# Side-chain changes in an antibody Fv modelled against LolB

A glutamate on a β-strand, flanked by hydrophobic side chains, was the most distinctive residue of the site studied here. It belonged to the target, the outer-membrane lipoprotein LolB from Acidovorax, and the binder was an antibody Fv. All structures and outcomes were computed, so each verdict describes a predicted interface that no experiment has tested.

Target sequence: MVAKPERPYWSGRLALQMEEESAQSFSALFELEGSEDQGELILLSPLGNTLGKLKWSSEGATLQTGQQEQTSHSLDALLAQVTGEAIPIKAIFDWLRGIETNAAGWVADLSALSQGRITAQRSDPKPKAILRIAFTH

Starting design: VH: QITLKESGPTLVKPTQTLTLTCTVSGFSLTSYMVNWIRQPPGKALEWLGVISLRRLVLYNAAFMSRLTITKDNSKNQVVLTMNNMDPVDTATYYCARTDSNYDSTGFDYWGQGTLVTVSS VL: DIQMTQSPSSLSASVGDRVTITCKASQDISKYLAWYQQKPGKAPKLLIYDASTRFTGVPDRFSGSGYGTDFTFTISSLQPEDIATYFCQQGNSLPLTFGQGTKLEIK

This is the structural model for those sequences.
């Protein structure tokens, strides 16, 4: 029997916390599929409603929010429009696989990866940001 | 015409696993979320969970240790599995949809429901 | 979990009467309240969502109002076909929760 090929898929929660209390924090449910070269990220409210859908490929990236769509070559900049801060999506694929890739000032702590958790920090530029991901695969 | 229909066994013994299938028509599972809700006889409705447009599931914490919700978009089906059934789980089970793209409330279309009785 | 307390639990009224049912949330739910009609042996039907917006095809004698924790459902002129149980549901936070219902009978 030939097994049906499946694209890599992760889901869970992410939270972005800025060190300064006046900075906006963001949290959402997510579904992530594919790879750093071609994939899709869906951010969802706690009730499961779509907050934004991000797609990327060799031809660029798009962000769909409601009925609006934007195109860019900067995937992280598109995501920042929903989350308030650039999150290094391509590095996240490495982190989910247990690879400690540094990107754009972000450094990941993968010590809890076997429990489905990632914590990453960006200390420069300021303000300091903390990204927490809780996921299943 | 938008329809949802629940199918599966109507009698289950205590400790057994219940599997119910919701078959949808007239809309896409890629555009609307499907919820499972039950109504014990004479009691309020209880929300069990919802599956996203892809496959993320949000469960009612009171039931999540016993519930699995999955879907098959090619078959237009959403499946509820509930382990370790007990007589208190006797209820009419419904599937119902919500629009995932709007910040609004309400299950706009419901299946007819299926009564599941759990008894020795 | 947000508890939805509905009153009265039952109600008898005559055709043509104005009927009012209330629903109180244990926490602020903003506008995120729906009202349903359920007839015996049938699935619920959505009447009102977002506290006051009538669902498509719902007669204008059905209305809703409220914000925050206190909500009201009104049938302006009761008709014979309105015999049913009516209940509210909050959509503000998980788990989604329902009122226990108001059984409406015609005298």
């Amino acid at each position: 029997m030939v097994a049906k090929p499946e694209r890599p898929y992760w889901s869970g929660r992410l939270a972005l916390q800025m060190e300064e209390e006046s900075a906006q924090s963001f949290s959402a449910l997510f579904e992530l599929e594919g790879s750093e070269d071609q994939g899709e990220l869906i951010l969802l409210s706690p009730l499961g409603n779509t907050l934004g859908k991000l797609k990327w490929s060799s031809e660029g990236a798009t962000l769909q929010t409601g009925q609006q769509e934007q195109t860019s070559h900067s995937l992280d900049a598109l995501l920042a429009q929903v989350t308030g801060e650039a999150i290094p999506i391509k590095a996240i694929f490495d982190w989910l696989r247990g690879i400690e890739t540094n990107a754009a000032g972000w450094v990941a702590d993968l010590s809890a990866l076997s429990q489905g958790r990632i914590t990453a920090q960006r200390s420069d530029p300021k303000p300091k940001a903390i990204l927490r991901i809780a996921f299943t695969h | 015409q938008i329809t949802l229909k629940e199918s599966g066994p109507t009698l289950v013994k205590p400790t057994q696993t219940l599997t119910l299938t919701c078959t949808v028509s007239g809309f896409s599972l890629t555009s609307y979320m499907v919820n499972w809700i039950r109504q014990p006889p004479g009691k309020a409705l209880e929300w069990l969970g919802v599956i996203s447009l892809r496959r993320l599931v949000l469960y009612n914490a009171a039931f999540m240790s016993r519930l699995t919700i999955t879907k098959d978009n090619s078959k237009n089906q959403v499946v509820l599995t509930m382990n370790n059934m007990d007589p208190v789980d006797t209820a009419t089970y419904y599937c119902a949809r919500t629009d995932s793209n709007y910040d609004s409330t309400g299950f706009d279309y419901w299946g007819q429901g299926t009564l599941v009785t759990v008894s020795s | 979990d947000i508890q939805m307390t509905q009153s009265p639990s039952s109600l008898s009224a005559s055709v043509g009467d104005r009927v009012t049912i209330t629903c109180k949330a244990s926490q602020d739910i903003s506008k995120y309240l729906a009202w349903y009609q359920q007839k015996p042996g049938k699935a619920p039907k959505l009447l009102i969502y977002d506290a006051s917006t009538r669902f498509t095809g719902v007669p204008d004698r059905f209305s809703g109002s409220g914000y925050g924790t206190d909500f009201t459902f009104t049938i302006s002129s009761l008709q014979p076909e309105d015999i049913a149980t009516y209940f509210c549901q909050q959509g503000n936070s998980l788990p989604l929760t329902f009122g226990q219902g108001t059984k409406l009978e015609i005298k």

Binder residues are marked HC (heavy chain) or LC (light chain), and unmarked residues belong to the target. Numbering is sequential along each chain.

In the starting model, CDR-H2 lay against Glu31 and the nearby strand residues Tyr9, Leu29, Glu33 and Leu44, while CDR-H1 and CDR-L3 met a target loop at Gly48 and Leu47. Each mutant was made from, and compared with, the best design so far, termed the incumbent.

## 1. HC Ser52Asn + LC Gly91Ile

HC Ser52 formed a hydrogen bond to Glu31, and LC Gly91 grazed Leu47. With asparagine and isoleucine in their places, the mutant ranked far lower and was discarded. It could not be placed reliably on the target. Both changes added bulk, so crowding at either position was plausible.

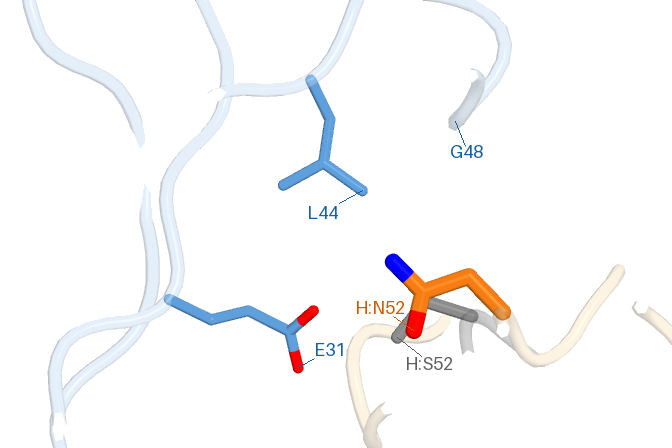
HC Ser52Asn overlaid on the earlier pose near Glu31, Leu44 and Gly48, with the old side chain gray, the new one orange and target residues blue. Only one of the repeated predictions is pictured each time, with dashes for its possible hydrogen bonds; some don't hold up in repeat predictions, and the text doesn't count them.

## 2. HC Arg55Ala + HC Leu58Ser + LC Leu94Met

HC Arg55 lay against Tyr9 and made a backbone hydrogen bond to Glu31. HC Leu58 covered Leu29 and shared Leu47 with LC Leu94. Changing all three brought a large predicted loss, and the starting design was kept. No dependable binding mode emerged, perhaps because alanine and serine offered too little nonpolar surface, although no single change could be blamed.

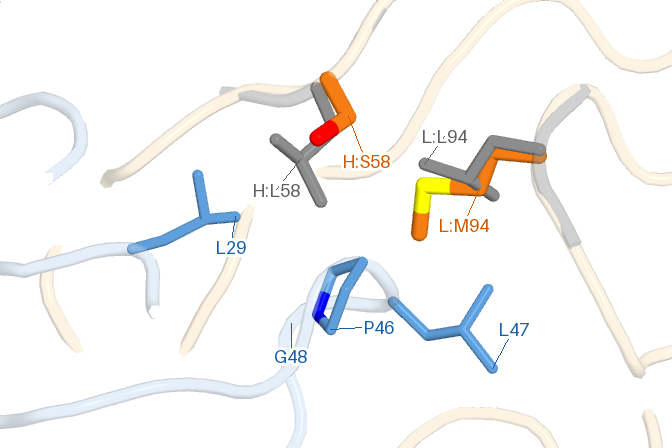
HC Leu58Ser + LC Leu94Met overlaid on the earlier pose, with Leu29, Pro46 and Leu47.

## 3. HC Arg55Leu + HC Ser100Pro + HC Thr105Asn

HC Arg55, the partner of Tyr9, was changed together with two CDR-H3 residues. HC Ser100 brushed Asn49 and Thr50, whereas HC Thr105 had no consistent contact. The mutant came out ahead in the prediction and became the incumbent.

HC Leu55 packed against Pro5 as well as Tyr9, with backbone hydrogen bonds to Tyr9 and Glu31. HC Pro100 and Thr50 were hydrogen-bonded main chain to main chain. Asn49 gained a hydrogen bond with HC Asn105 and a backbone hydrogen bond with the unchanged HC Tyr102. Leucine probably suited the rings of Pro5 and Tyr9, and proline may have stiffened CDR-H3, but this mutant did not separate the contributions.

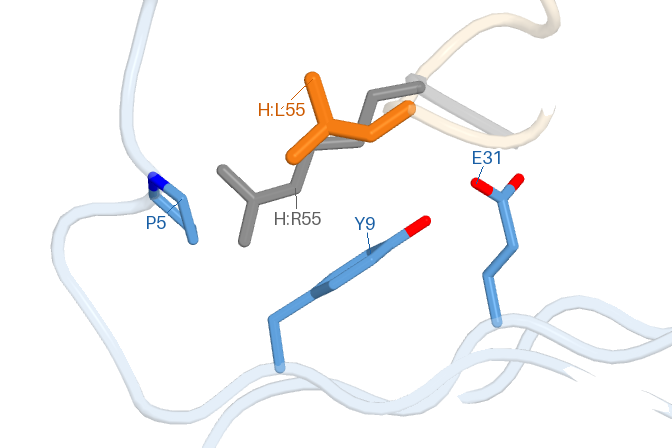
HC Arg55Leu beside Pro5, Tyr9 and Glu31.

## 4. HC Thr30Lys + HC Leu58Ile + HC Pro100Gly

HC Thr30 had no lasting partner, HC Leu58 rested on Leu29 and Leu47, and HC Pro100 bonded to the Thr50 backbone. Their joint replacement was strongly disfavored by the calculation and was dropped. The mutant's position on the target was uncertain. Glycine may have loosened CDR-H3, or β-branched isoleucine may have fitted poorly, and an effect of the lysine could not be excluded.

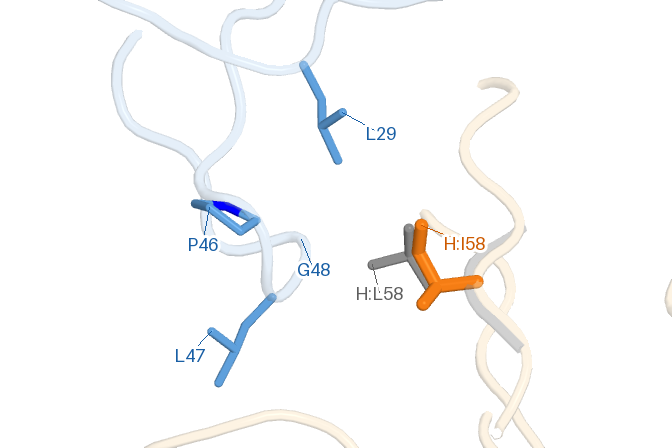
HC Leu58Ile overlaid on the earlier pose, with Leu29, Pro46 and Leu47.

## 5. HC Asn101Gln

HC Asn101 made only glancing contact with Thr50 and Gly66. Lengthening it to glutamine left the ranking essentially level, and the incumbent stayed. The new amide skimmed Gln64, Gly66 and Gln67, apparently exchanging one marginal set of contacts for another.

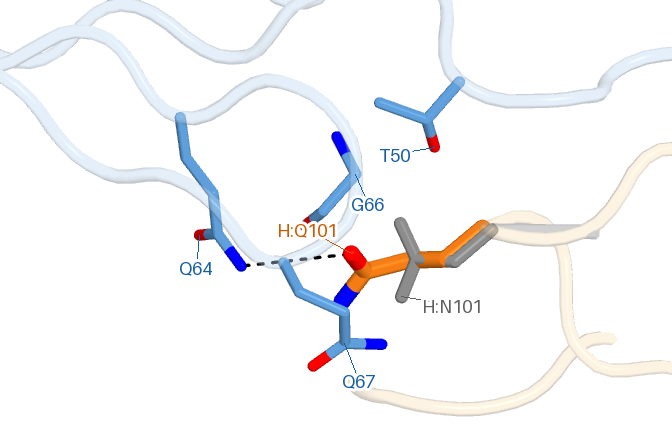
HC Asn101Gln among Thr50, Gln64, Gly66 and Gln67.

## 6. HC Asn105Phe

Phenylalanine replaced HC Asn105, which hydrogen-bonded to Asn49. This mutant fell far behind in the prediction and was not kept. No trustworthy complex was obtained. A phenyl ring cannot reproduce the hydrogen bonding of an amide, and it may also have been too large to sit beside the target loop.

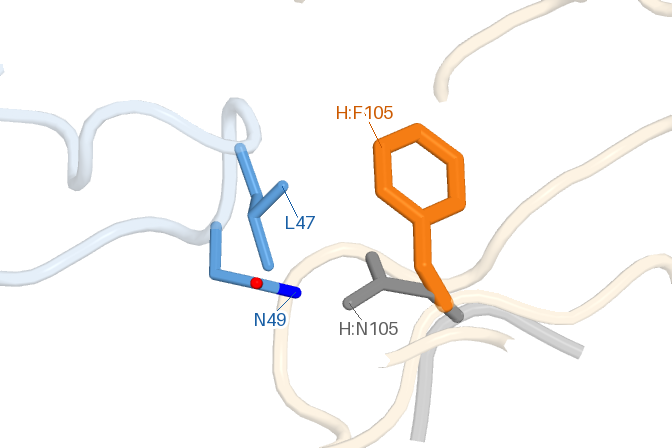
HC Asn105Phe near Leu47 and Asn49.

## 7. HC Ser52Phe + LC Asn92Tyr

Aromatic residues replaced HC Ser52, a hydrogen-bond partner of Glu31, and LC Asn92, which scarcely reached Leu47. The predicted loss was large, and the incumbent stood. The contacts could not be resolved. As in mutant 1, a larger residue at HC 52 suggested crowding, but the accompanying LC change again left the cause open.

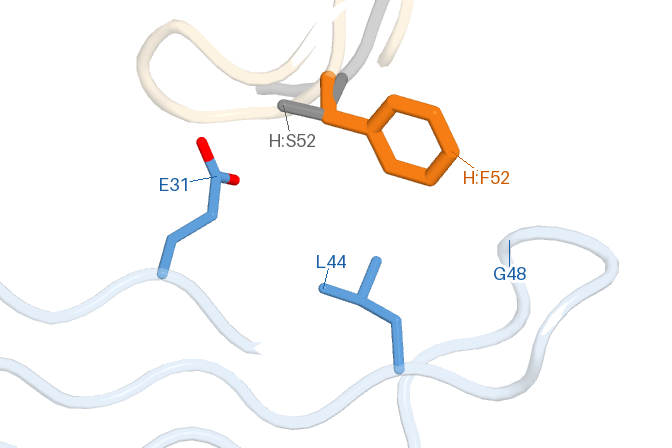
HC Ser52Phe with Glu31, Leu44 and Gly48.

## 8. HC Asp103Pro

HC Asp103, in light contact with Asn49, was changed to proline. The mutant ranked lower and was set aside. Proline touched Asn49 just as lightly, so the contacts did not explain the result. Its restricted backbone may have been ill suited to this part of CDR-H3.

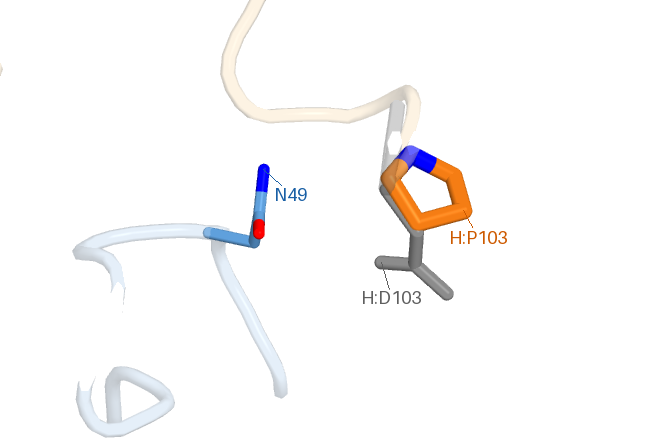
HC Asp103Pro next to Asn49.

## 9. HC Arg54Asn

HC Arg54 lay across Glu31 and formed a salt bridge with Glu33. The calculation heavily disfavored asparagine here, and arginine was retained. The mutant had no well-defined placement, plausibly because a short, neutral side chain could neither span the acidic pair nor complement its charge.

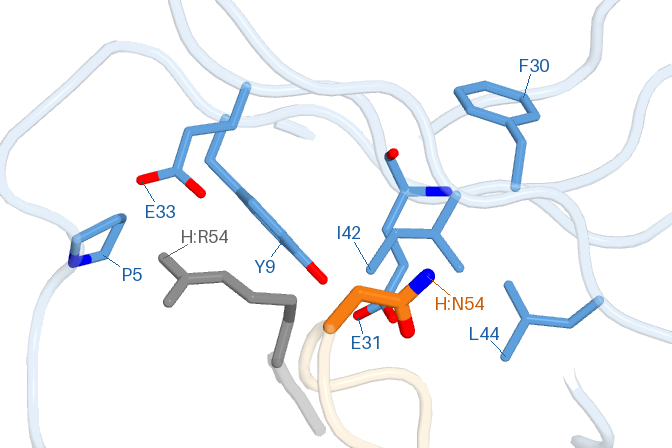
HC Arg54Asn overlaid on the earlier pose, with Glu31, Glu33 and Ile42.

## 10. HC Arg54Trp + HC Asn105Ser

HC Arg54 supplied the salt bridge to Glu33, and HC Asn105 a hydrogen bond to Asn49. With tryptophan and serine substituted, the design came out far behind the incumbent in the prediction and was dropped. Its interface could not be modelled with confidence. Loss of the positive charge would agree with mutant 9, although serine might also have been too short to reach Asn49.

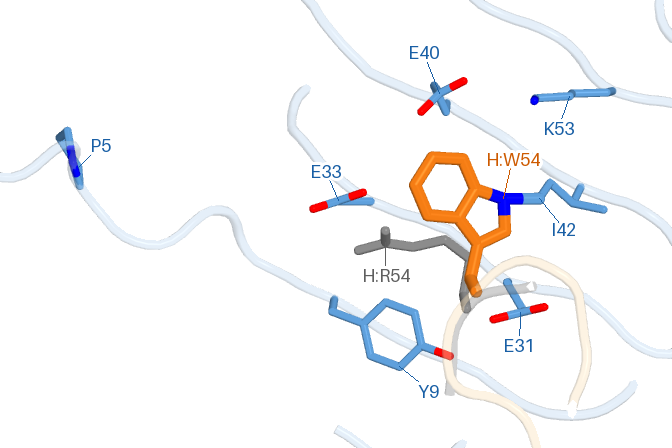
HC Arg54Trp near Glu31, Glu33, Glu40 and Ile42.

## 11. HC Met33Asn

In CDR-H1, HC Met33 packed against Gly48. Changing it to asparagine produced a predicted gain, and this mutant took over as the incumbent. HC Asn33 hydrogen-bonded to the backbone of Gly48. Because glycine leaves its main chain accessible, a short polar partner probably suited it better than a long nonpolar one.

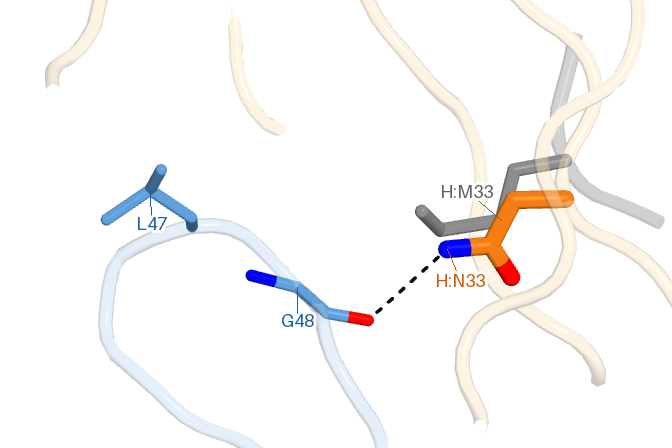
HC Met33Asn beside Leu47 and Gly48.

## 12. HC Leu55Arg

HC Leu55, which sat against Pro5 and Tyr9, was returned to the original arginine. The reversion ranked much lower, so leucine remained. Arginine preserved the Tyr9 contact and the backbone hydrogen bond to Glu31 but no longer packed against Pro5. This isolated one change from mutant 3 and suggested that leucine's advantage lay in covering both rings.

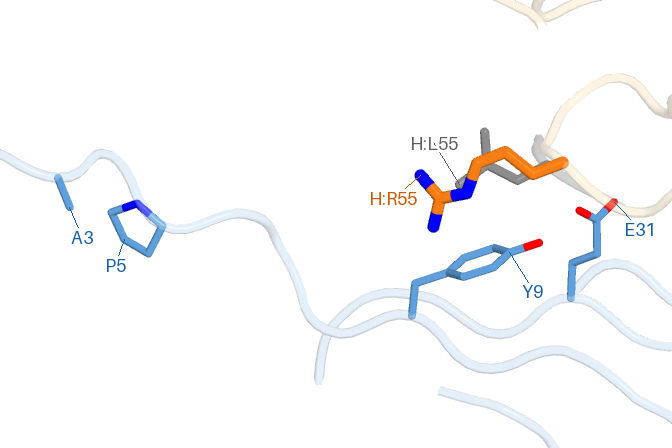
HC Leu55Arg with Ala3, Pro5, Tyr9 and Glu31.

## 13. HC Ser52Ala + HC Leu53Ile

HC Ser52 still hydrogen-bonded to Glu31, while HC Leu53 only grazed Ile42, Thr50 and Lys53. The change to alanine and isoleucine was favored by the calculation and carried forward.

HC Ile53 packed against Ile42, and HC Ala52 lightly touched Glu31, Leu44 and Gly48. The serine's hydrogen bond disappeared, as did the backbone bond between HC Tyr102 and Asn49. Closer hydrophobic packing may have outweighed these losses, but neither change was tested alone.

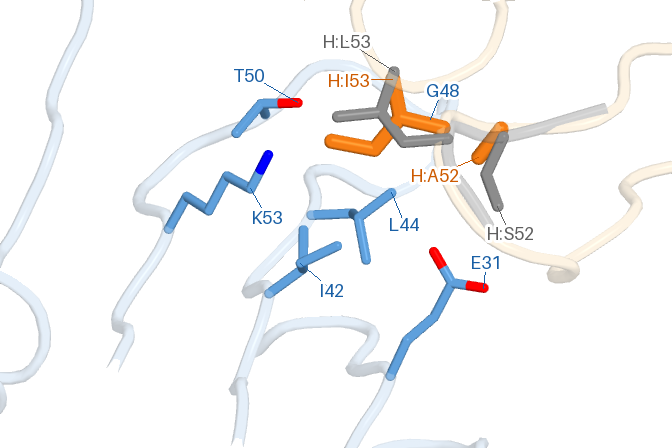
HC Ser52Ala + HC Leu53Ile among Glu31, Ile42, Leu44 and Gly48.

## 14. HC Pro100Gln

HC Pro100 rested on Asn49 and shared a main-chain hydrogen bond with Thr50. Glutamine came out behind in the prediction and was not adopted. It too packed against Asn49 and hydrogen-bonded to Thr50, though no longer backbone to backbone. Proline may have held CDR-H3 in the shape that this pairing required.

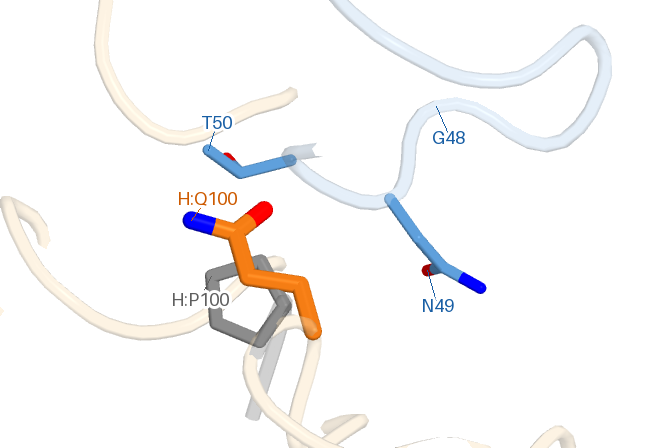
HC Pro100Gln alongside Gly48, Asn49 and Thr50.

## 15. HC Ile53Thr + HC Leu55Ile + HC Pro100Leu

HC Ile53 contacted Ile42, HC Leu55 covered Pro5 and Tyr9, and HC Pro100 engaged Asn49 and Thr50. A large predicted loss followed their replacement, leaving the incumbent in place. The model settled on no reliable orientation. Added polarity at HC 53, altered branching at HC 55 and lost rigidity at HC 100 were all possible causes.

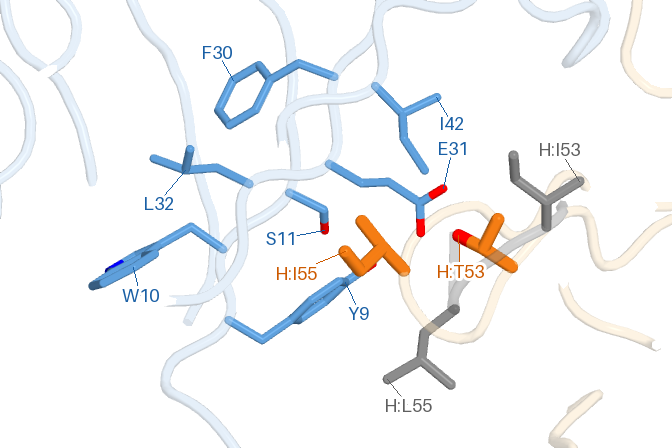
HC Ile53Thr + HC Leu55Ile overlaid on the earlier pose, with Tyr9, Glu31 and Ile42.

## 16. HC Leu55Ser

Serine replaced HC Leu55, the residue lying on Pro5 and Tyr9. The mutant ranked far below the incumbent and was discarded. Its contacts were too uncertain to interpret, but a small hydroxyl side chain would presumably have left those rings uncovered.

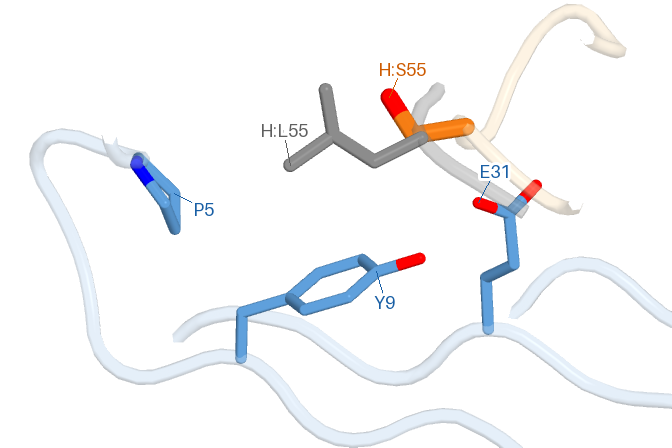
HC Leu55Ser overlaid on the earlier pose, with Pro5, Tyr9 and Glu31.

## The resulting design and the preferences of the site

Mutant 13 was the best design overall and ranked far higher than the start, with a confidently predicted interface. It carried HC Met33Asn + HC Ser52Ala + HC Leu53Ile + HC Arg55Leu + HC Ser100Pro + HC Thr105Asn, and its LC was unchanged.

Final design: VH: QITLKESGPTLVKPTQTLTLTCTVSGFSLTSYNVNWIRQPPGKALEWLGVIAIRLLVLYNAAFMSRLTITKDNSKNQVVLTMNNMDPVDTATYYCARTDPNYDSNGFDYWGQGTLVTVSS VL: DIQMTQSPSSLSASVGDRVTITCKASQDISKYLAWYQQKPGKAPKLLIYDASTRFTGVPDRFSGSGYGTDFTFTISSLQPEDIATYFCQQGNSLPLTFGQGTKLEIK

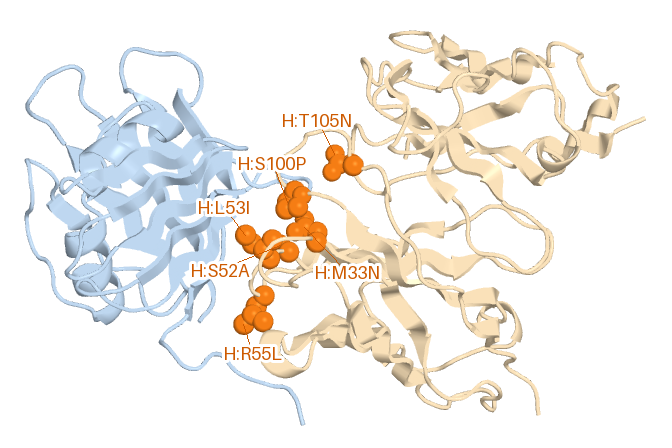
The whole final complex, with LolB pale blue, the Fv pale orange and side chains that differ from the start as orange spheres.

Along the target strands, the predictions favored a largely hydrophobic CDR-H2 with arginine at HC 54 facing Glu31 and Glu33. Leucine at HC 55, covering Pro5 and Tyr9, was well supported by single changes, whereas alanine at HC 52 and isoleucine at HC 53 were supported only as a pair. HC Leu55 and HC Leu56 made backbone hydrogen bonds to Glu31, and HC Leu56, HC Leu58 and LC Leu94 together covered Leu29 and Leu47.

Against the loop from Gly48 to Thr50, the predictions favored short amides at HC 33 and HC 105 and proline at HC 100. They disfavored asparagine in place of HC Arg54, arginine or serine at HC 55, glutamine at HC 100, proline at HC 103 and phenylalanine at HC 105. On the weaker evidence of combined changes, they also argued against enlarging the side chain at HC 52 or replacing HC Leu58.